Mutations in a minibinder against Pmob_0702

The target is the UPF0102 protein Pmob_0702 from Petrotoga mobilis.

Target sequence: MNTKGKVYEDKAVSFFLNRDYRIIARNFSYRHGEIDIIALKNKILHLIEVKGGKETFGDPAFRVNSRKLKKIMKVGNYFIATHPKLEFDEIQIDVISVTNDGVINYYPAQRL

Starting binder sequence: MFYVNLSKEEFILLVEALKEAGVFDYDDDLSSDALKAVIAVLKAKEKTSKNKKKKKIYARLIEIMEELLEEEQ

Backbone model:
Amino acid sequence: MNTKGKVYEDKAVSFFLNRDYRIIARNFSYRHGEIDIIALKNKILHLIEVKGGKETFGDPAFRVNSRKLKKIMKVGNYFIATHPKLEFDEIQIDVISVTNDGVINYYPAQRL
Amino acid sequence: MFYVNLSKEEFILLVEALKEAGVFDYDDDLSSDALKAVIAVLKAKEKTSKNKKKKKIYARLIEIMEELLEEEQ
């Protein structure tokens, strides 16, 4: 992850910490897939993608396509297998965007 | 339109269906043919399941996969 990506991710992590999310992992990788932030709150495991940079996030269609779904399923399955004691009831795929000006938009539970 | 918030059981059953369809372990994207294979596995599981809760899960997973197939076509 480049230096600008780290700044956006750090801001995203602070956003979740300030809202009582427990950060379980950052940049969790398996094979050719990666989940930027894995967080837990209220028995919901959040698999979070961080998007940063230009203000292009007016479209609610940060949709999960088949490529993204398969990547998340592979990496998420590996995460679950390597964290057998972690208790949760639901898995949710989220997007959080961070603009260059530091504006944060959180999109819980992405659409297909 | 479906939001991706799956119960832990739904997630596990979807992974199992991808594995049974032979499309989980490869790095390739889910093609239209791959999605059709996963849907076929899920439909067979729904049909033969004796567990009412699992049947509902398979039905929901089928709807999700069919939505993805429509977007790919």

All structures here are computed predictions, and every outcome comes from scoring the modelled interface, not from measurement.

The first trial changes binder Val4 to Leu and Val15 to Ala. Val4, in the N-terminal loop, lies against target Val64, Ile93 and Leu112, while Val15, in helix 1, touches Met73 and Asn77. The design ranks better and becomes the current lead. Leu4 keeps Val64 and Ile93, Ala15 keeps Asn77, and binder Leu18 now reaches Met73. The smaller alanine may let the helix settle, though either mutation could be responsible.

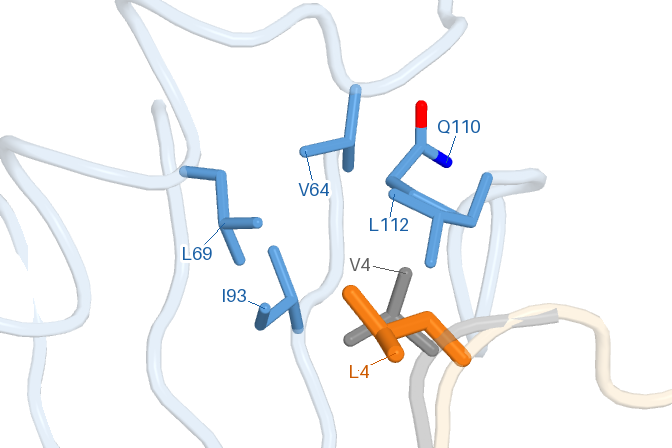
Val4 to Leu, with the old side chain gray, the new one orange, and target residues including Val64 and Ile93 blue. In every panel, a dashed line is a polar contact in that particular model; the text goes by what most predictions agree on, which may be fewer bonds.

The second trial returns Leu4 to Val and changes Lys8 to Leu. Lys8, in helix 1, rests on target Phe88 and shares a backbone hydrogen bond with Asp89. The pair ranks far worse and is discarded. Leu8 touches Phe88 and Ile91 but loses that bond, which may be an important anchor.

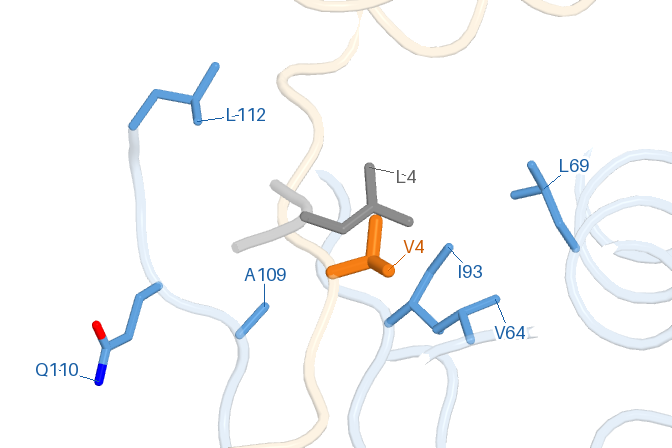
Leu4 to Val, beside target Val64, Ile93 and Gln110.

The third trial changes Phe24 to Leu and Glu72 to Gln. Phe24, in the loop after helix 1, contacts target Arg31, Met73 and Lys74; Glu72, in helix 3, hydrogen-bonds to Ser66. The mutations are predicted to be harmless but are not kept. Leu24 still covers Met73 and Lys74, and Gln72 preserves the bond, suggesting that neither ring nor charge is essential.

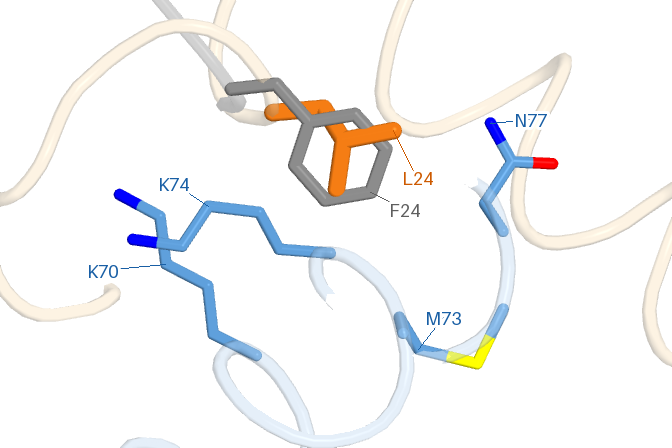
Phe24 to Leu, beside target Met73 and Lys74.

The fourth trial changes two loop residues, Phe2 to Pro and Asp28 to Gly. Phe2 has no stable partner, while Asp28 holds target Lys70 through a salt bridge and a backbone hydrogen bond. The ranking hardly moves, and the current lead stays. Pro2 grazes Arg111, and Gly28 keeps the backbone bond, so the salt bridge appears dispensable.

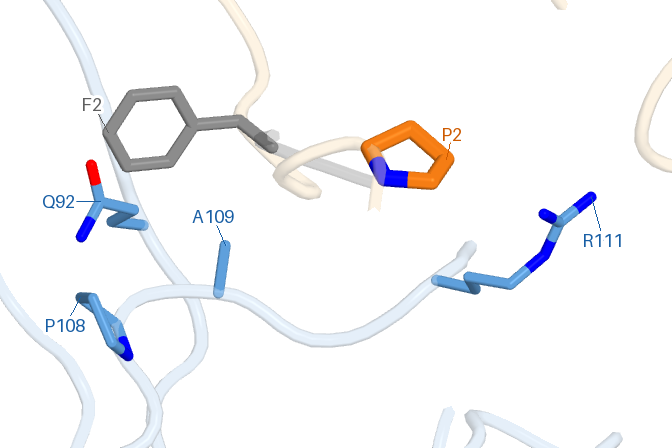
Phe2 to Pro, near target Ala109 and Arg111.

The fifth trial combines Met1 to Gly, Asn5 to Asp and Phe24 to Leu. In the N-terminal loop, Met1 has no lasting contact and Asn5 only brushes target Glu90, Ile91 and Gln92. The result ranks about level and is set aside. Asp5 lies against Gln92 but brings a like charge near Glu90, a cost perhaps offset by a new salt bridge from binder Asp25 to target Arg31.

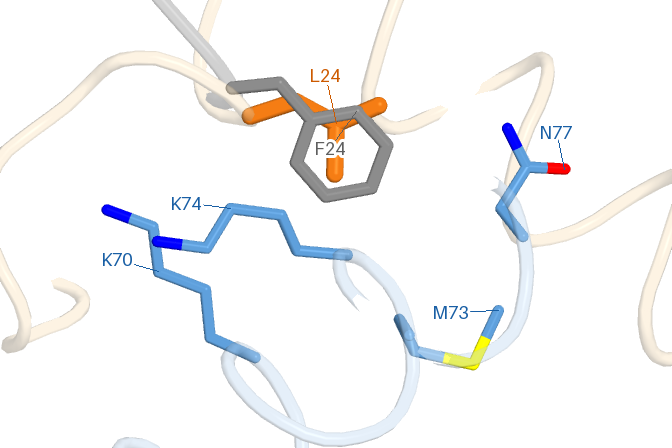
Phe24 to Leu, with target Lys70, Met73 and Lys74.

The sixth trial pairs Phe24 to Leu with Glu72 to Leu, replacing the hydrogen-bond partner of target Ser66. By the score it is about equal to the current lead, which stays. Leu72 scarcely reaches Ser66, so that bond seems either minor or compensated by new ones, such as that between binder Asn5 and target Glu90.

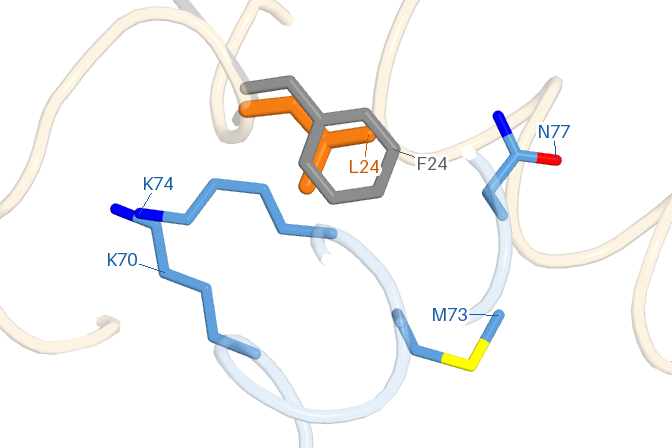
Phe24 to Leu, near target Lys74 and Asn77.

The seventh trial changes Leu4 to Trp, Lys8 to Arg and Phe11 to Val. Leu4 and Lys8 sit against target Val64 and Phe88 respectively, and Phe11, in helix 1, spans Met73, Gly76, Asn77, Ile80 and Ile91. The design is probably inferior by the score and is dropped. The binder shifts, with Trp4 lying along target Ala61 to Asn65 and Val11 losing Asn77 and Ile91, while Arg8 keeps the backbone bond. Tryptophan may be too bulky for its site and valine too small.

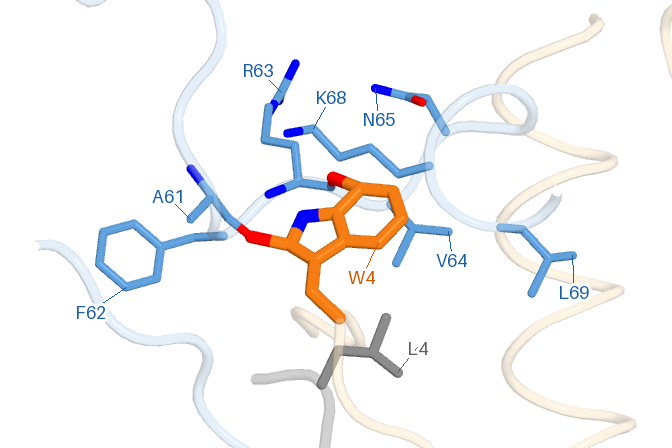
Leu4 to Trp, with target Ala61 through Asn65 and Lys68.

The eighth trial changes Phe2 to Pro, Tyr3 to Ala and, in helix 2, Ala34 to Gly. Only Tyr3 has a consistent partner, target Arg111. The design ranks slightly better and becomes the current lead. Ala3 touches target Ala109, and the backbone of binder Met1 bonds to Arg111, while Gly34 has no stable contact. Shedding two rings may let the terminus lie closer.

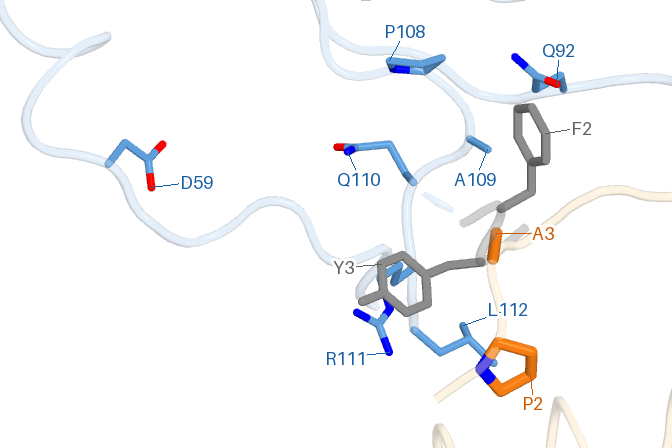
Tyr3 to Ala and Phe2 to Pro, near target Ala109, Arg111 and Leu112.

The ninth trial changes Asp25 to Leu, Asp28 to Met and Met65 to Tyr. Loop residue Asp25 skims target Arg31, Asp28 pairs with Lys70, and Met65, in helix 3, touches Leu69. The set is predicted to destabilize the complex greatly and is rejected. The binder moves, placing Leu25 at target Asn77, Met28 at Lys74 and Tyr65 at Met73. Removing two acids beside a basic surface, adding a bulky ring, or both may displace it.

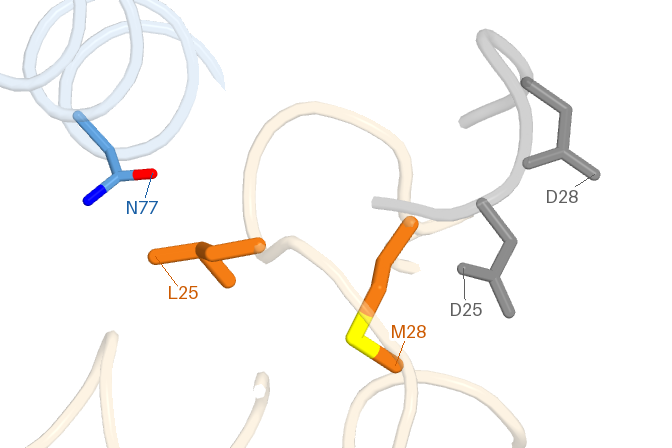
Asp28 to Met and Asp25 to Leu, with target Asn77 and the old binder laid onto the new pose.

The tenth trial combines Met1 to Gly, Phe24 to Leu and Lys36 to Arg. Met1 now contacts target Arg111 and Leu112, Phe24 retains its partners, and Lys36, in helix 2, has no stable one. The combination is predicted to be helpful and becomes the current lead. Binder Pro2 gains packing and a backbone bond with Leu112, Asn5 bonds to Glu90, and Arg36 stays unengaged. A better seated terminus is plausible, but no single mutation can be credited.

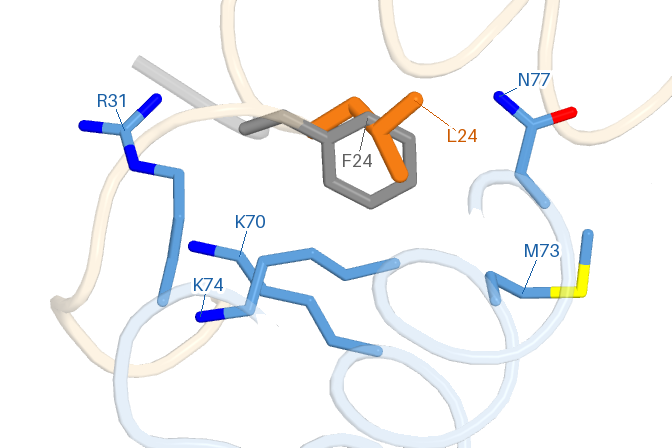
Phe24 to Leu, with target Arg31, Met73 and Lys74.

The eleventh trial changes Leu6 to Phe, Leu18 to Met and Tyr26 to Ser. Loop residues Leu6 and Tyr26 bond through their backbones to target Ile91 and Lys70, and Leu18, in helix 1, touches Met73. The ranking is essentially unchanged, so the current lead stays. Both backbone bonds survive, probably because they need no particular side chain. Met18 and Ser26 add contacts with Lys70, but binder Asn5 loses its hydrogen bonds.

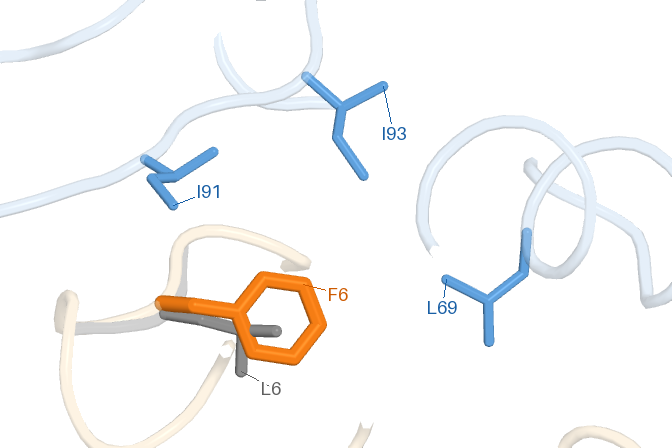
Leu6 to Phe, beside target Leu69, Ile91 and Ile93.

The twelfth trial changes Gly1 to Trp and Ala3 to Glu. Gly1 bonds through its backbone to target Arg111, which Ala3 only grazes. This pair ranks worse and is not kept. Both new side chains lie against Arg111, yet the backbone bond disappears, and binder Pro2 and Leu4 no longer pack against Leu112. The added bulk may unseat the terminus.

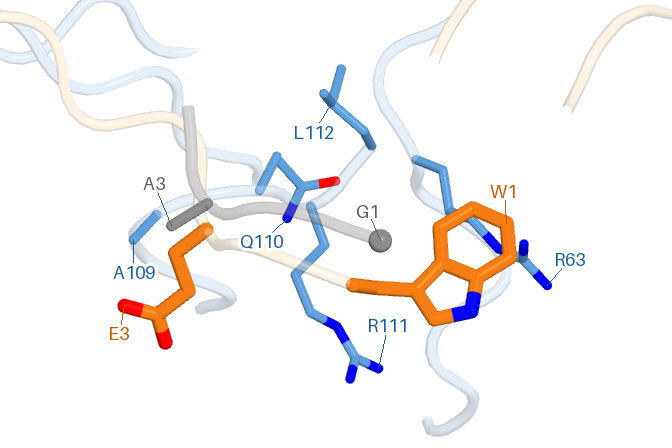
Gly1 to Trp and Ala3 to Glu, with target Arg63, Ala109, Arg111 and Leu112.

The thirteenth trial changes Leu6 to Phe, Val23 to Gln and Leu35 to Ile. The two loop residues make backbone bonds to target Ile91 and Lys70, and Leu35, in helix 2, brushes Ser66. The set is predicted to be harmless but is not adopted. All three contacts persist, again suggesting that backbone bonds tolerate some side-chain variety.

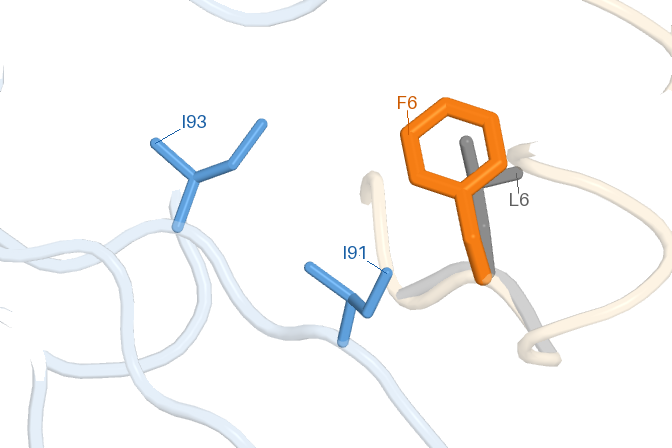
Leu6 to Phe, near target Ile91 and Ile93.

The fourteenth trial changes Asn5 to Leu and Leu68 to Trp. Asn5 hydrogen-bonds to target Glu90 and Gln92, and Leu68, in helix 3, touches target Asn65, Ser66 and Leu112. The design ranks about the same, leaving the current lead in place. Leu5 cannot make those bonds, but Trp68 reaches Leu69 and bonds to the Leu112 backbone, possibly an even trade.

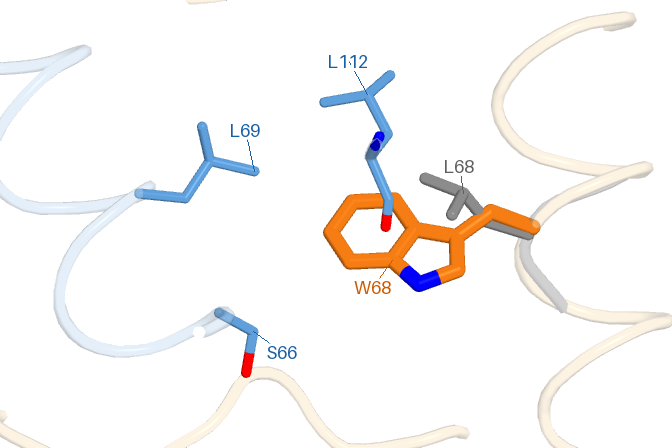
Leu68 to Trp, with target Ser66, Leu69 and Leu112 and the old binder laid onto the new pose.

The fifteenth trial changes Gly1 to Met and Asp28 to Gly, residues whose backbones bond to target Arg111 and Lys70. Predicted stability barely changes, and neither mutation is kept. Met1 exchanges its bond for packing against Leu112, while Gly28 still holds Lys70, so the Asp28 side chain again seems unnecessary.

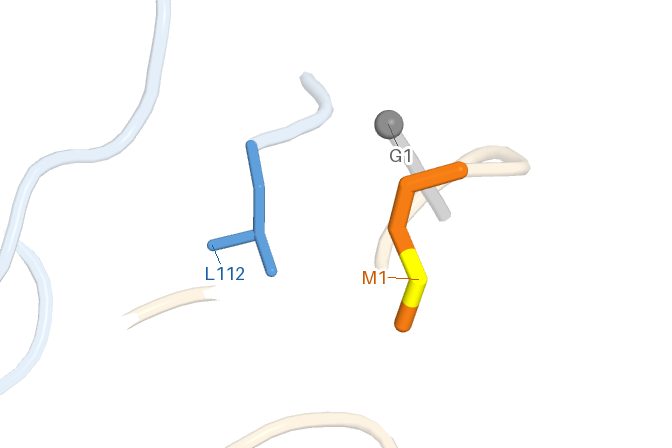
Gly1 to Met, beside target Leu112.

The sixteenth trial changes Lys8 to Glu, Val23 to Trp and Glu67 to Ile. Lys8 contacts target Phe88 and Asp89, Val23 bonds to Lys70, and Glu67, in helix 3, rests on Leu112. The set is predicted to be very harmful and is discarded. Glu8 and Ile67 keep their contacts, but Trp23 loses the backbone bond. That loss, or repulsion between Glu8 and target Asp89, could explain the drop.

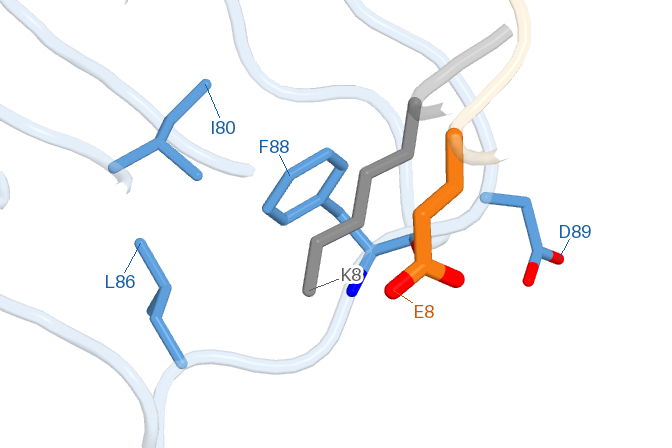
Lys8 to Glu, near target Phe88 and Asp89.

The seventeenth trial changes Leu35 to Ile and Glu71 to Gln. Leu35 lightly touches target Ser66, and Glu71, in helix 3, has no stable partner in the current lead. Superior by the score, this design becomes the current lead. Gln71 packs against Leu112, Ile35 still grazes Ser66, and binder Asp27 loses its hydrogen bond to target His32. A neutral amide may suit the target's C-terminal leucine better than an acid, although the mutation is not tested alone.

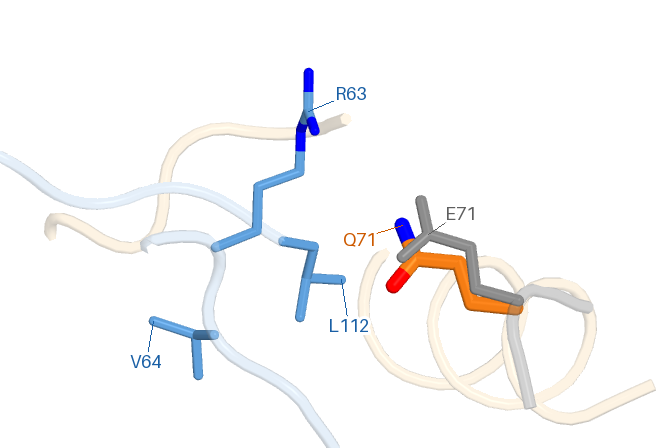
Glu71 to Gln, with target Arg63, Val64 and Leu112.

This design is the best overall and ranks far better than the start. It carries Gly1, Pro2, Ala3, Leu4, Ala15, Leu24, Gly34, Ile35, Arg36 and Gln71.

Final binder sequence: GPALNLSKEEFILLAEALKEAGVLDYDDDLSSDGIRAVIAVLKAKEKTSKNKKKKKIYARLIEIMEELLEQEQ

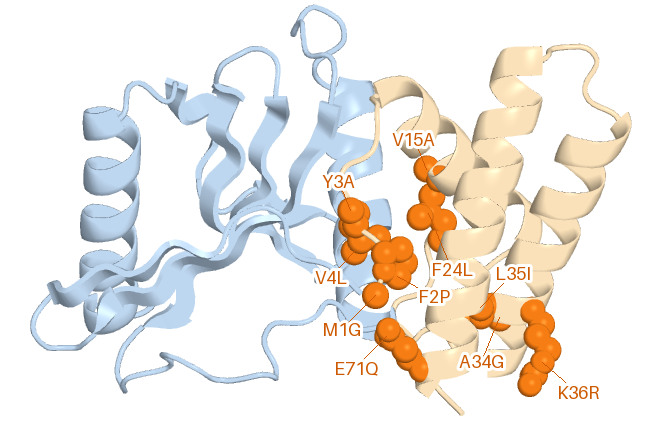
The final complex, with the target pale blue, the binder pale orange, and side chains that differ from the start as orange spheres.

Against this target, the predictions favor a binder with compact residues at positions 1 to 3 and backbone bonds from positions 1, 2, 6 and 8 to target Arg111, Leu112, Ile91 and Asp89. They favor leucine at 4 against Val64 and Ile93, and a hydrophobic face of Phe11, Leu14, Leu18 and Leu24 around target Met73, with a small residue at 15. The loop from 23 to 30 offers backbone bonds to target Lys70 and an acid, Asp27, to Lys74. Helix 3 covers target Leu112 with Glu67, a large nonpolar residue at 68 and a neutral Gln71.

The predictions disfavor combinations that put tryptophan at 1, 4 or 23, shrink Phe11, or replace both Asp25 and Asp28 with nonpolar residues while enlarging Met65, though the evidence on Trp4 and Val11 is less certain. They also favor keeping Lys8, since every design that replaces it ranks far worse or probably worse. Each of these cautions rests on mutations made together.